The target is a phage protein from Desulfobacteraceae, possibly a single domain of it.

Target sequence: MTTSLQLIEQIRTALANDTAVTAWCVEHFGKPHTVFIDVDERHPPDPSTDYPAIVVTGLSQVRGDSHRDLAWELEIGVGVVNEEIVESGNTKTMTGFCQAETLRELAENAIYRAGIGSVTTRAESGSASFFPLFISGSVIPITQLKSTRRAMPV

Starting minibinder sequence: SKHEEKIKELKKELNKLSREIREEKDKEKREKLQEKFKKVMKEFIYWLKNFFGNRLQAKLEIPAVLALYAFLEGL

Predicted structure:
Amino acid sequence: MTTSLQLIEQIRTALANDTAVTAWCVEHFGKPHTVFIDVDERHPPDPSTDYPAIVVTGLSQVRGDSHRDLAWELEIGVGVVNEEIVESGNTKTMTGFCQAETLRELAENAIYRAGIGSVTTRAESGSASFFPLFISGSVIPITQLKSTRRAMPV
Amino acid sequence: SKHEEKIKELKKELNKLSREIREEKDKEKREKLQEKFKKVMKEFIYWLKNFFGNRLQAKLEIPAVLALYAFLEGL
């Protein structure tokens, strides 16, 4: 029987072991990412050791009247530290903003590849920037059908 | 809303203090700025938690500001 705890473990495993996420983080930061199952303000991720970071900040089961669906909302965040500012003409680009957006997409794709259910691309997203800290995050709806067409008794 | 305006004001102050800390060369003055940052940060987190605690934005902002504080302490 799949529980919310089992689902959290599937999500943790998908994020921690995804080779595209790891390869990108090693390429751009010289180290793999660190995955957190929630964070506490008294024990925050350490910018010097734990970034790039991916954080599972929530998993909620949405009660609906749909007789076909078990619905979840997964909340994730990602973070990078980058002091680089690139100036070109009248544009100043904080590289960390772009990297956080890329890491968010990679984390989303790791979840999609896990095959945990029907995952829609209609994710709510947002960002939080406190230079040189760049955070991005998503609310990812995950839908699992309650009924299937598999082997129903005749 | 009044709560959203307060949070925006606190965030502006945090970013101003962050710049001042990063630019301050005198260790004693920098430590005083860091203490002020911590006080404003605690108020910012309090407001986010009490009025917007279940919103994605608050769940991103709280760890972000805590990470910034830790980064500034390492300077």

All structures and rankings here come from computational predictions, and none reflects a measured affinity.

The first variant makes the substitution A70K in the binder's third helix, where the alanine rests against P47 in a target loop. It ranks better than the starting design and becomes the reference, the design on which each new variant is built and against which it is judged. The lysine keeps the P47 contact and also reaches the target's D46. A longer, positively charged side chain probably suits this acidic spot, although no salt bridge is modelled.

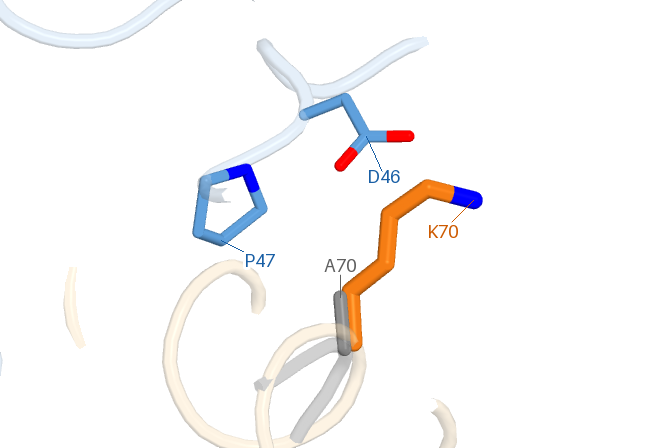
A70K beside the target's D46 and P47, with the old side chain in gray, the new one in orange and target residues in blue. The close-ups each come from a single predicted structure, whose polar contacts are dashed; the description keeps to bonds found in a majority of the models.

Q57Y, also in the third helix, replaces a glutamine that hydrogen-bonds to the backbone of the target's S127. The variant ranks worse and is set aside. The tyrosine finds no stable contact with the target. An exposed strand backbone offers polar partners, and the flexible glutamine amide seems better placed to meet one than a bulky ring.

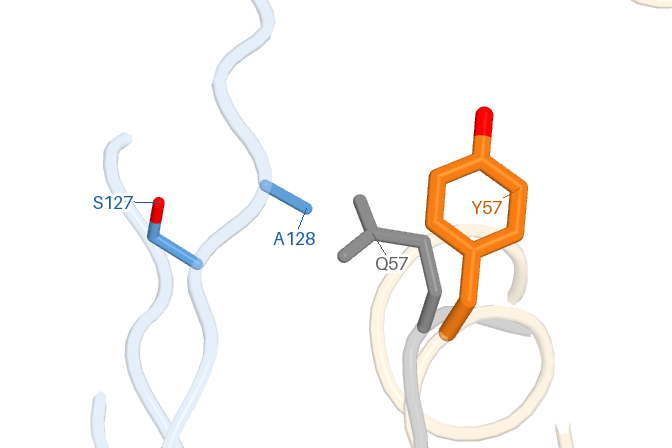
Q57Y with the target's S127 and A128.

L60S/L66K changes two leucines in the same helix. L60 lies across the target's strand residues G126, S127, I135, S136 and G137, while L66 touches its E41. This pair ranks far worse, and the binder can no longer be placed on the target with confidence. Glycines leave a strand surface open for a partner's side chain to cover, so shrinking L60 is a plausible cause, but the two substitutions are not separated here.

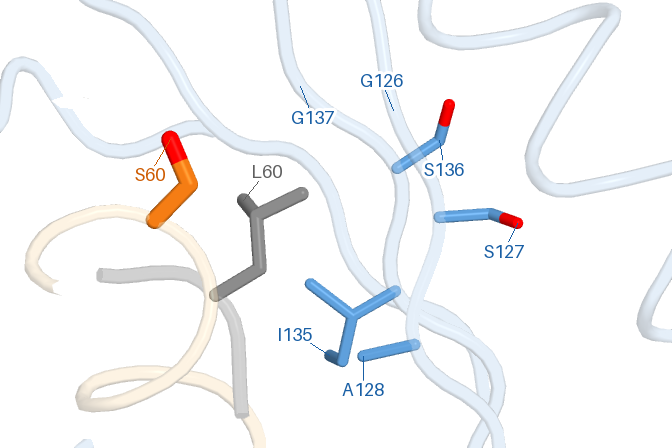
L60S, with the variant laid onto the reference's pose, near the target's G126, S127, A128, I135, S136 and G137.

Next comes A64P, at an alanine of the third helix that sits against the target's F130 and I135. The result ranks far worse. Proline keeps only I135, and the binder shifts, so that its L56 leaves the target's E124 and S125 and its Q57 loses the bond to S127. Proline lacks the backbone NH that a helix uses for hydrogen bonding, and a second one directly after the binder's P63 probably distorts this stretch.

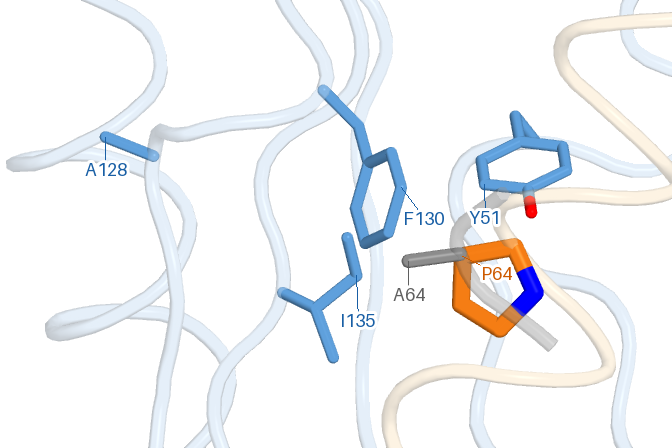
A64P among the target's Y51, A128, F130 and I135.

R19K/F71Y pairs a first-helix arginine that has no steady target contact with a third-helix phenylalanine that touches the target's P47, V81, P132 and L133. The variant ranks better, and both substitutions enter the reference. Y71 preserves the ring's contacts and adds a hydrogen bond to the target's E83, while the binder's A64 gains contact with A128. Tyrosine suits a hydrophobic patch with an acid at its rim. Since K19 makes no steady contact either, the new hydroxyl is the likelier explanation, though it is not tested alone.

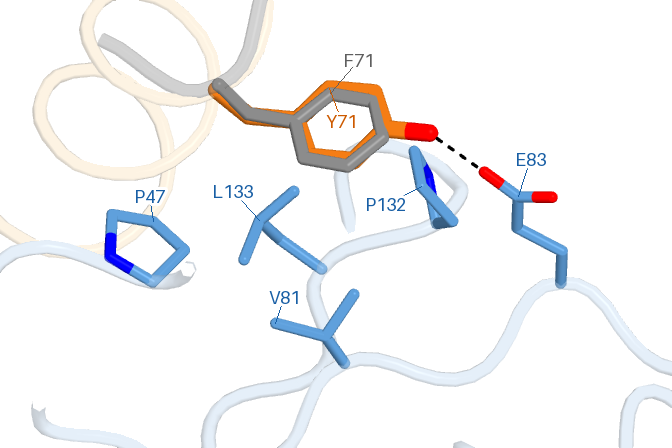
F71Y with the target's P47, V81, E83, P132 and L133.

L60N/L66N puts amides in place of the binder's two leucines, with L60 now covering the target's G126, S127 and G137, and L66 touching E41 and P44. It ranks far worse than the reference. N60 hydrogen-bonds to the backbone of G126 but gives up the leucine's close fit, and N66 retains only P44. The new bond apparently does not make up for the nonpolar surface lost across the pair.

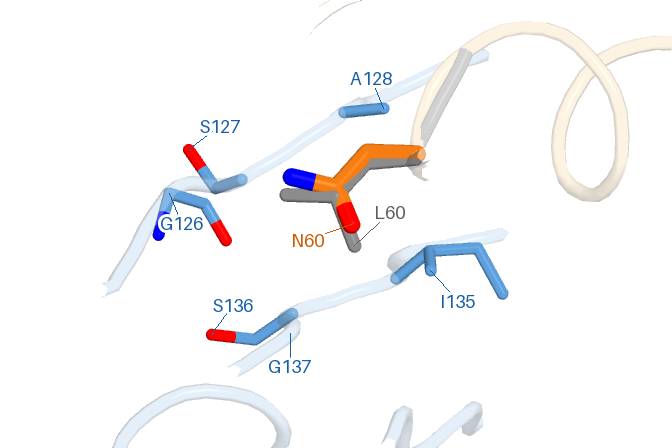
L60N beside the target's G126, S127, A128, I135, S136 and G137.

In the binder's second helix, F44Q replaces a phenylalanine that leans on the target's F130. This single substitution ranks far worse. Glutamine only grazes F130. Elsewhere the binder's K11 loses a hydrogen bond to the backbone of the target's S129 and A64 loses A128, although L60 picks up I135 and S136. F130 is surrounded by side chains from all three binder helices, and a polar residue probably weakens that largely hydrophobic enclosure.

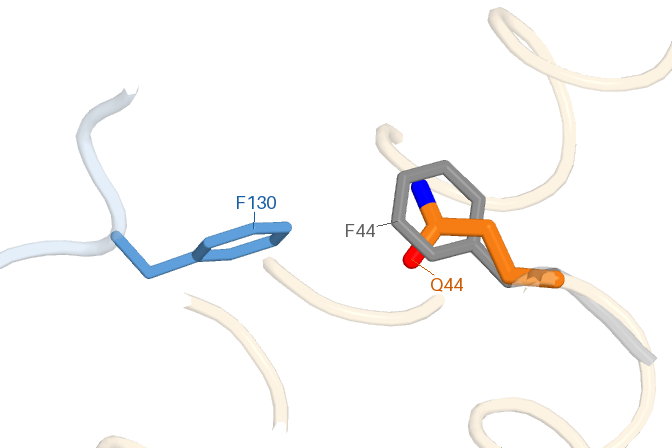
F44Q next to the target's F130.

P63M changes a third-helix proline that has no lasting contact with the target in the reference. The variant ranks better, so M63 is carried forward. Methionine reaches the target's V55, G77, V78 and I135. The binder's L56 also gains G137 and S138, and its K59 forms a hydrogen bond to the backbone of T57. A flexible side chain seems to fill the space over G77, and removing the proline may also let the helix settle more regularly.

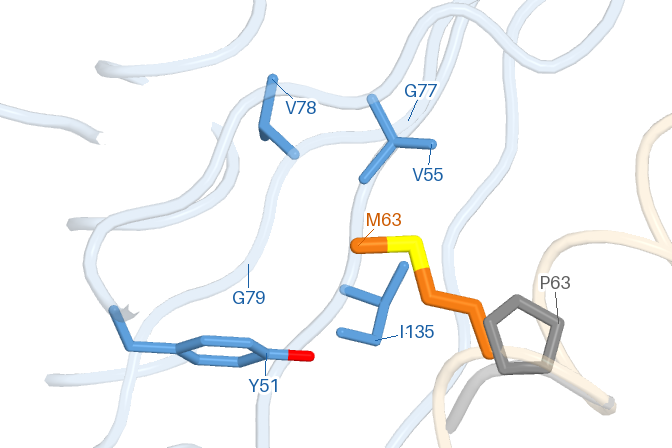
P63M among the target's Y51, V55, G77, V78, G79 and I135.

K59R/L66S alters the lysine that makes that T57 bond and a salt bridge to the target's E75, together with the leucine against E41 and P44. The ranking is about the same, and the reference stays. Arginine keeps the salt bridge without the backbone bond, and serine still touches E41 and P44. Small gains and losses nearby appear to balance. Position 66 can evidently do without leucine in this setting, which points toward L60 as the more important loss in the earlier pairs.

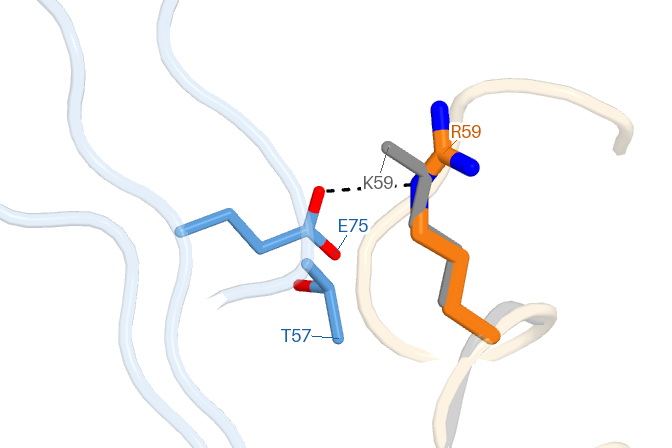
K59R with the target's T57 and E75.

L60N/M63Y replaces the leucine spanning the target's G126, S127 and I135 through G137, and the methionine over V55, G77, V78 and I135. Together they rank worse. N60 again bonds to the G126 backbone and touches I135, while Y63 abandons the methionine's site for the target's V39 and T57. The rigid ring may fit poorly over G77, but either substitution could account for the decline.

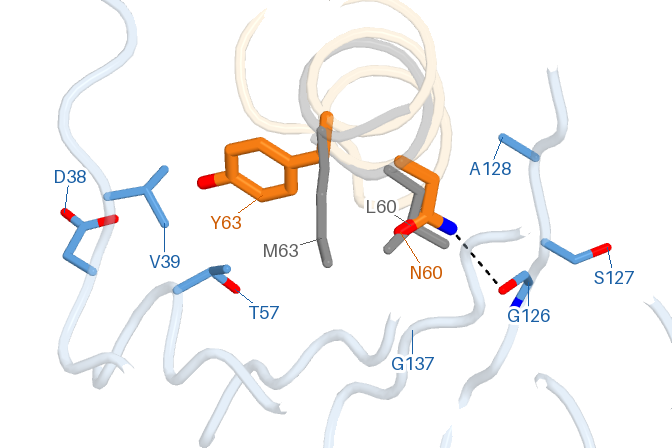
L60N and M63Y with the target's D38, V39, T57, G126, S127, A128 and G137.

L56R acts near the start of the third helix, where leucine touches the target's E124, S125 and G137 through V139. It ranks level with the reference and is not kept. Arginine forms salt bridges with the target's E73, E75 and E124 and stays against V139, but gives up other contacts along the strands. The charge suits this acidic cluster, yet exposed salt bridges compete with water and may only repay what is lost.

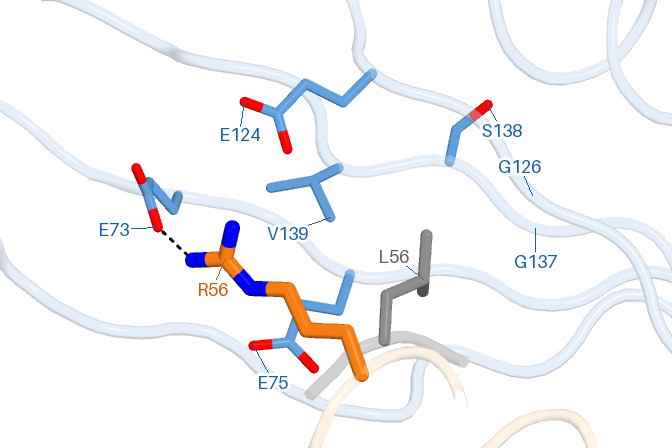
L56R near the target's E73, E75, E124, G126, G137, S138 and V139.

Y46R/F52Y changes two aromatic residues of the second helix, neither in steady contact with the target. The ranking hardly moves, and the reference is unchanged. The new side chains make no steady contact either, which probably explains why the interface is indifferent to them.

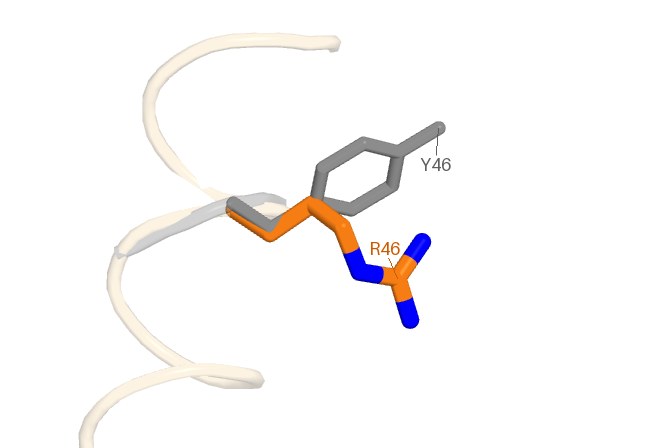
Y46R, with no target residue close enough to be drawn.

F44M/A64Y involves two binder residues that meet the target's F130, with A64 also touching A128, S129 and I135. This variant ranks worse. M44 has no stable target contact, and Y64 keeps A128 through F130 but loses I135. In the first helix, K11 and L14 both part from F130 and K11 loses its S129 bond, while S18 comes against F130. Losing one ring and introducing another seems to rearrange the enclosure around F130, though neither effect is isolated.

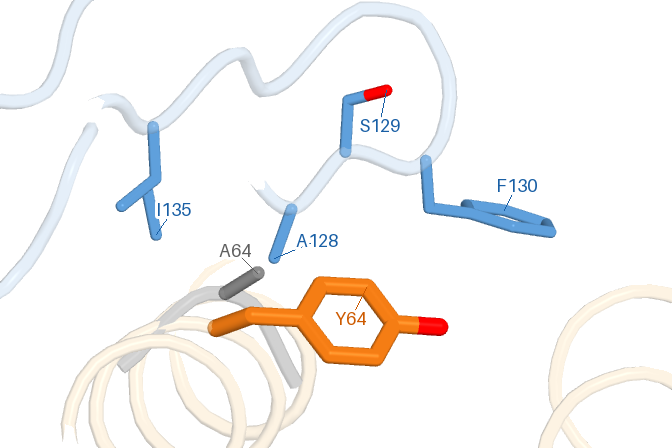
A64Y with the target's A128, S129, F130 and I135.

A67L enlarges a third-helix alanine that nestles against the target's Y51 and L133. It ranks far worse. Leucine keeps both contacts and adds P45 and I135, while the binder's K59 loses its bond to T57. More contacts need not mean a better fit: alanine probably lets the helix lie close to the target, and a larger side chain may prop it away.

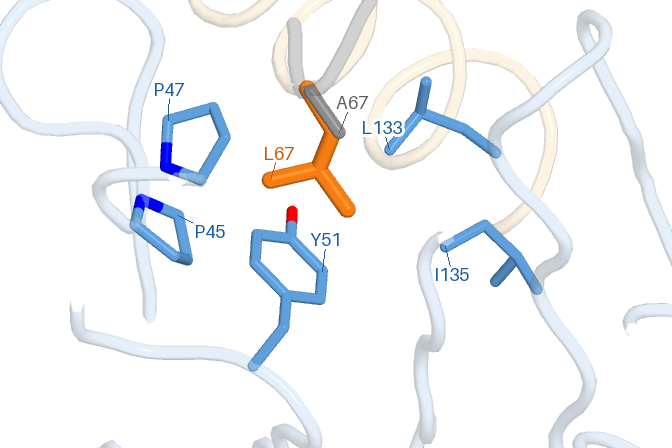
A67L among the target's P45, P47, Y51, L133 and I135.

L56P returns to the leucine against the target's E124, S125 and G137 through V139. The variant ranks about the same and is not adopted. Proline touches only E75 and V139, and the binder's L60 loses S127. Proline is generally easier to accommodate at the start of a helix than in its middle, and the similar result with arginine suggests that the leucine's contacts here are dispensable.

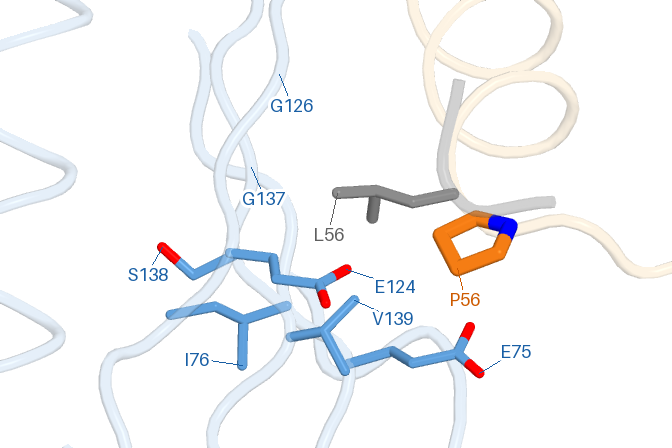
L56P with the target's E75, I76, E124, G126, G137, S138 and V139.

E61W/M63Q replaces a glutamate touching the target's A128 and the methionine over V55, G77, V78 and I135. The pair ranks on a par with the reference, which stays. W61 adds contact with F130, while Q63 keeps much of the methionine's footprint and hydrogen-bonds to the G77 backbone. The binder's K11 loses its S129 bond, and A64 loses I135. Glutamine resembles methionine in reach and flexibility, so shape may matter more than hydrophobicity at 63, unless the tryptophan is masking a cost.

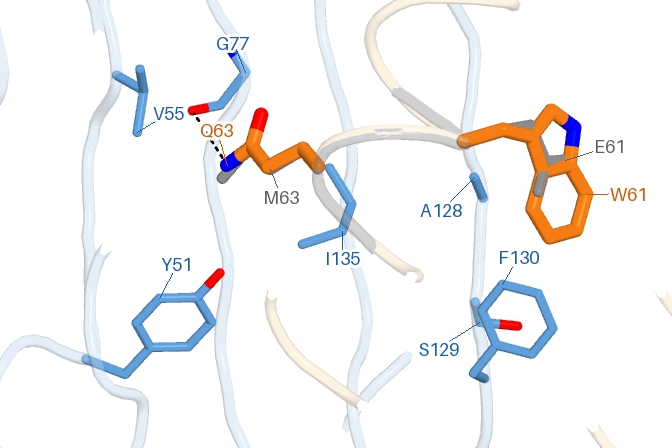
M63Q and E61W with the target's Y51, V55, G77, A128, S129, F130 and I135.

E61I/A67M changes the same glutamate beside the target's A128 and the alanine against Y51 and L133. The combination ranks far worse. I61 still touches A128, and M67 spreads onto P45 and I135 just as leucine did. The binder's M63 loses G77 and V78, and K11 loses its S129 bond. Given the result for A67L alone, crowding at 67 is the likely cause, although a contribution from I61 cannot be excluded.

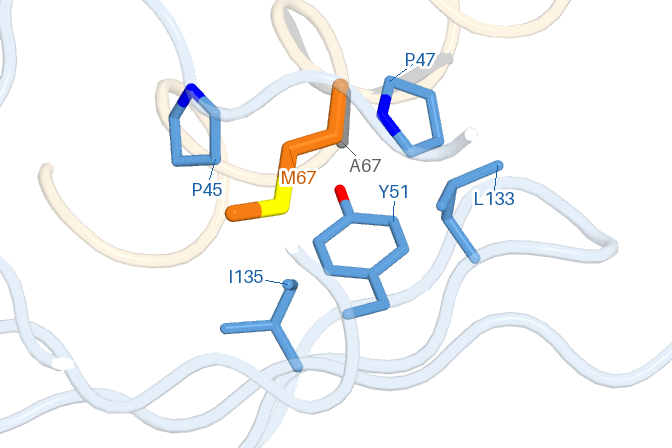
A67M among the target's P45, P47, Y51, L133 and I135.

The best design overall carries R19K/P63M/A70K/F71Y. It ranks far better than the starting design, and its interface is predicted with confidence.

Final sequence: SKHEEKIKELKKELNKLSKEIREEKDKEKREKLQEKFKKVMKEFIYWLKNFFGNRLQAKLEIMAVLALYKYLEGL

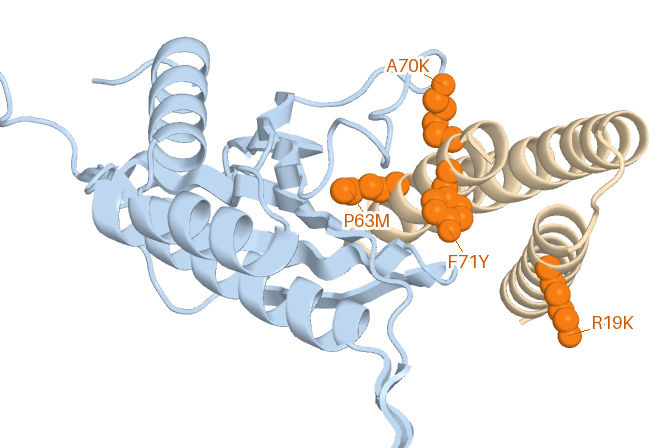
The whole final complex, with the target in pale blue, the binder in pale orange and the side chains that differ from the start as orange spheres.

For this target, the predictions favor a binder helix lying close along the strands, with the other helices helping to enclose the target's F130. They favor phenylalanine at binder position 44 against that ring, and alanines at 64 and 67 where space appears tight. Leucine is preferred at 60 over the target's G126 and G137, though that evidence comes only from paired substitutions. Position 63 suits a long, flexible side chain over G77, with methionine best supported and glutamine a possible alternative.

Around this core, the favored polar residues are glutamine at 57 for the target's S127 backbone, lysine at 70 near D46 and, probably, tyrosine at 71 for E83. A positive charge at 59 pairs with E75 as either lysine or arginine. Position 56 is tolerant, and 46, 52, 61 and 66 each accept a replacement in at least one pairing. The predictions argue against proline at 64, larger side chains at 67, tyrosine at 57, and small or polar replacements for the hydrophobic residues at 44 and 60.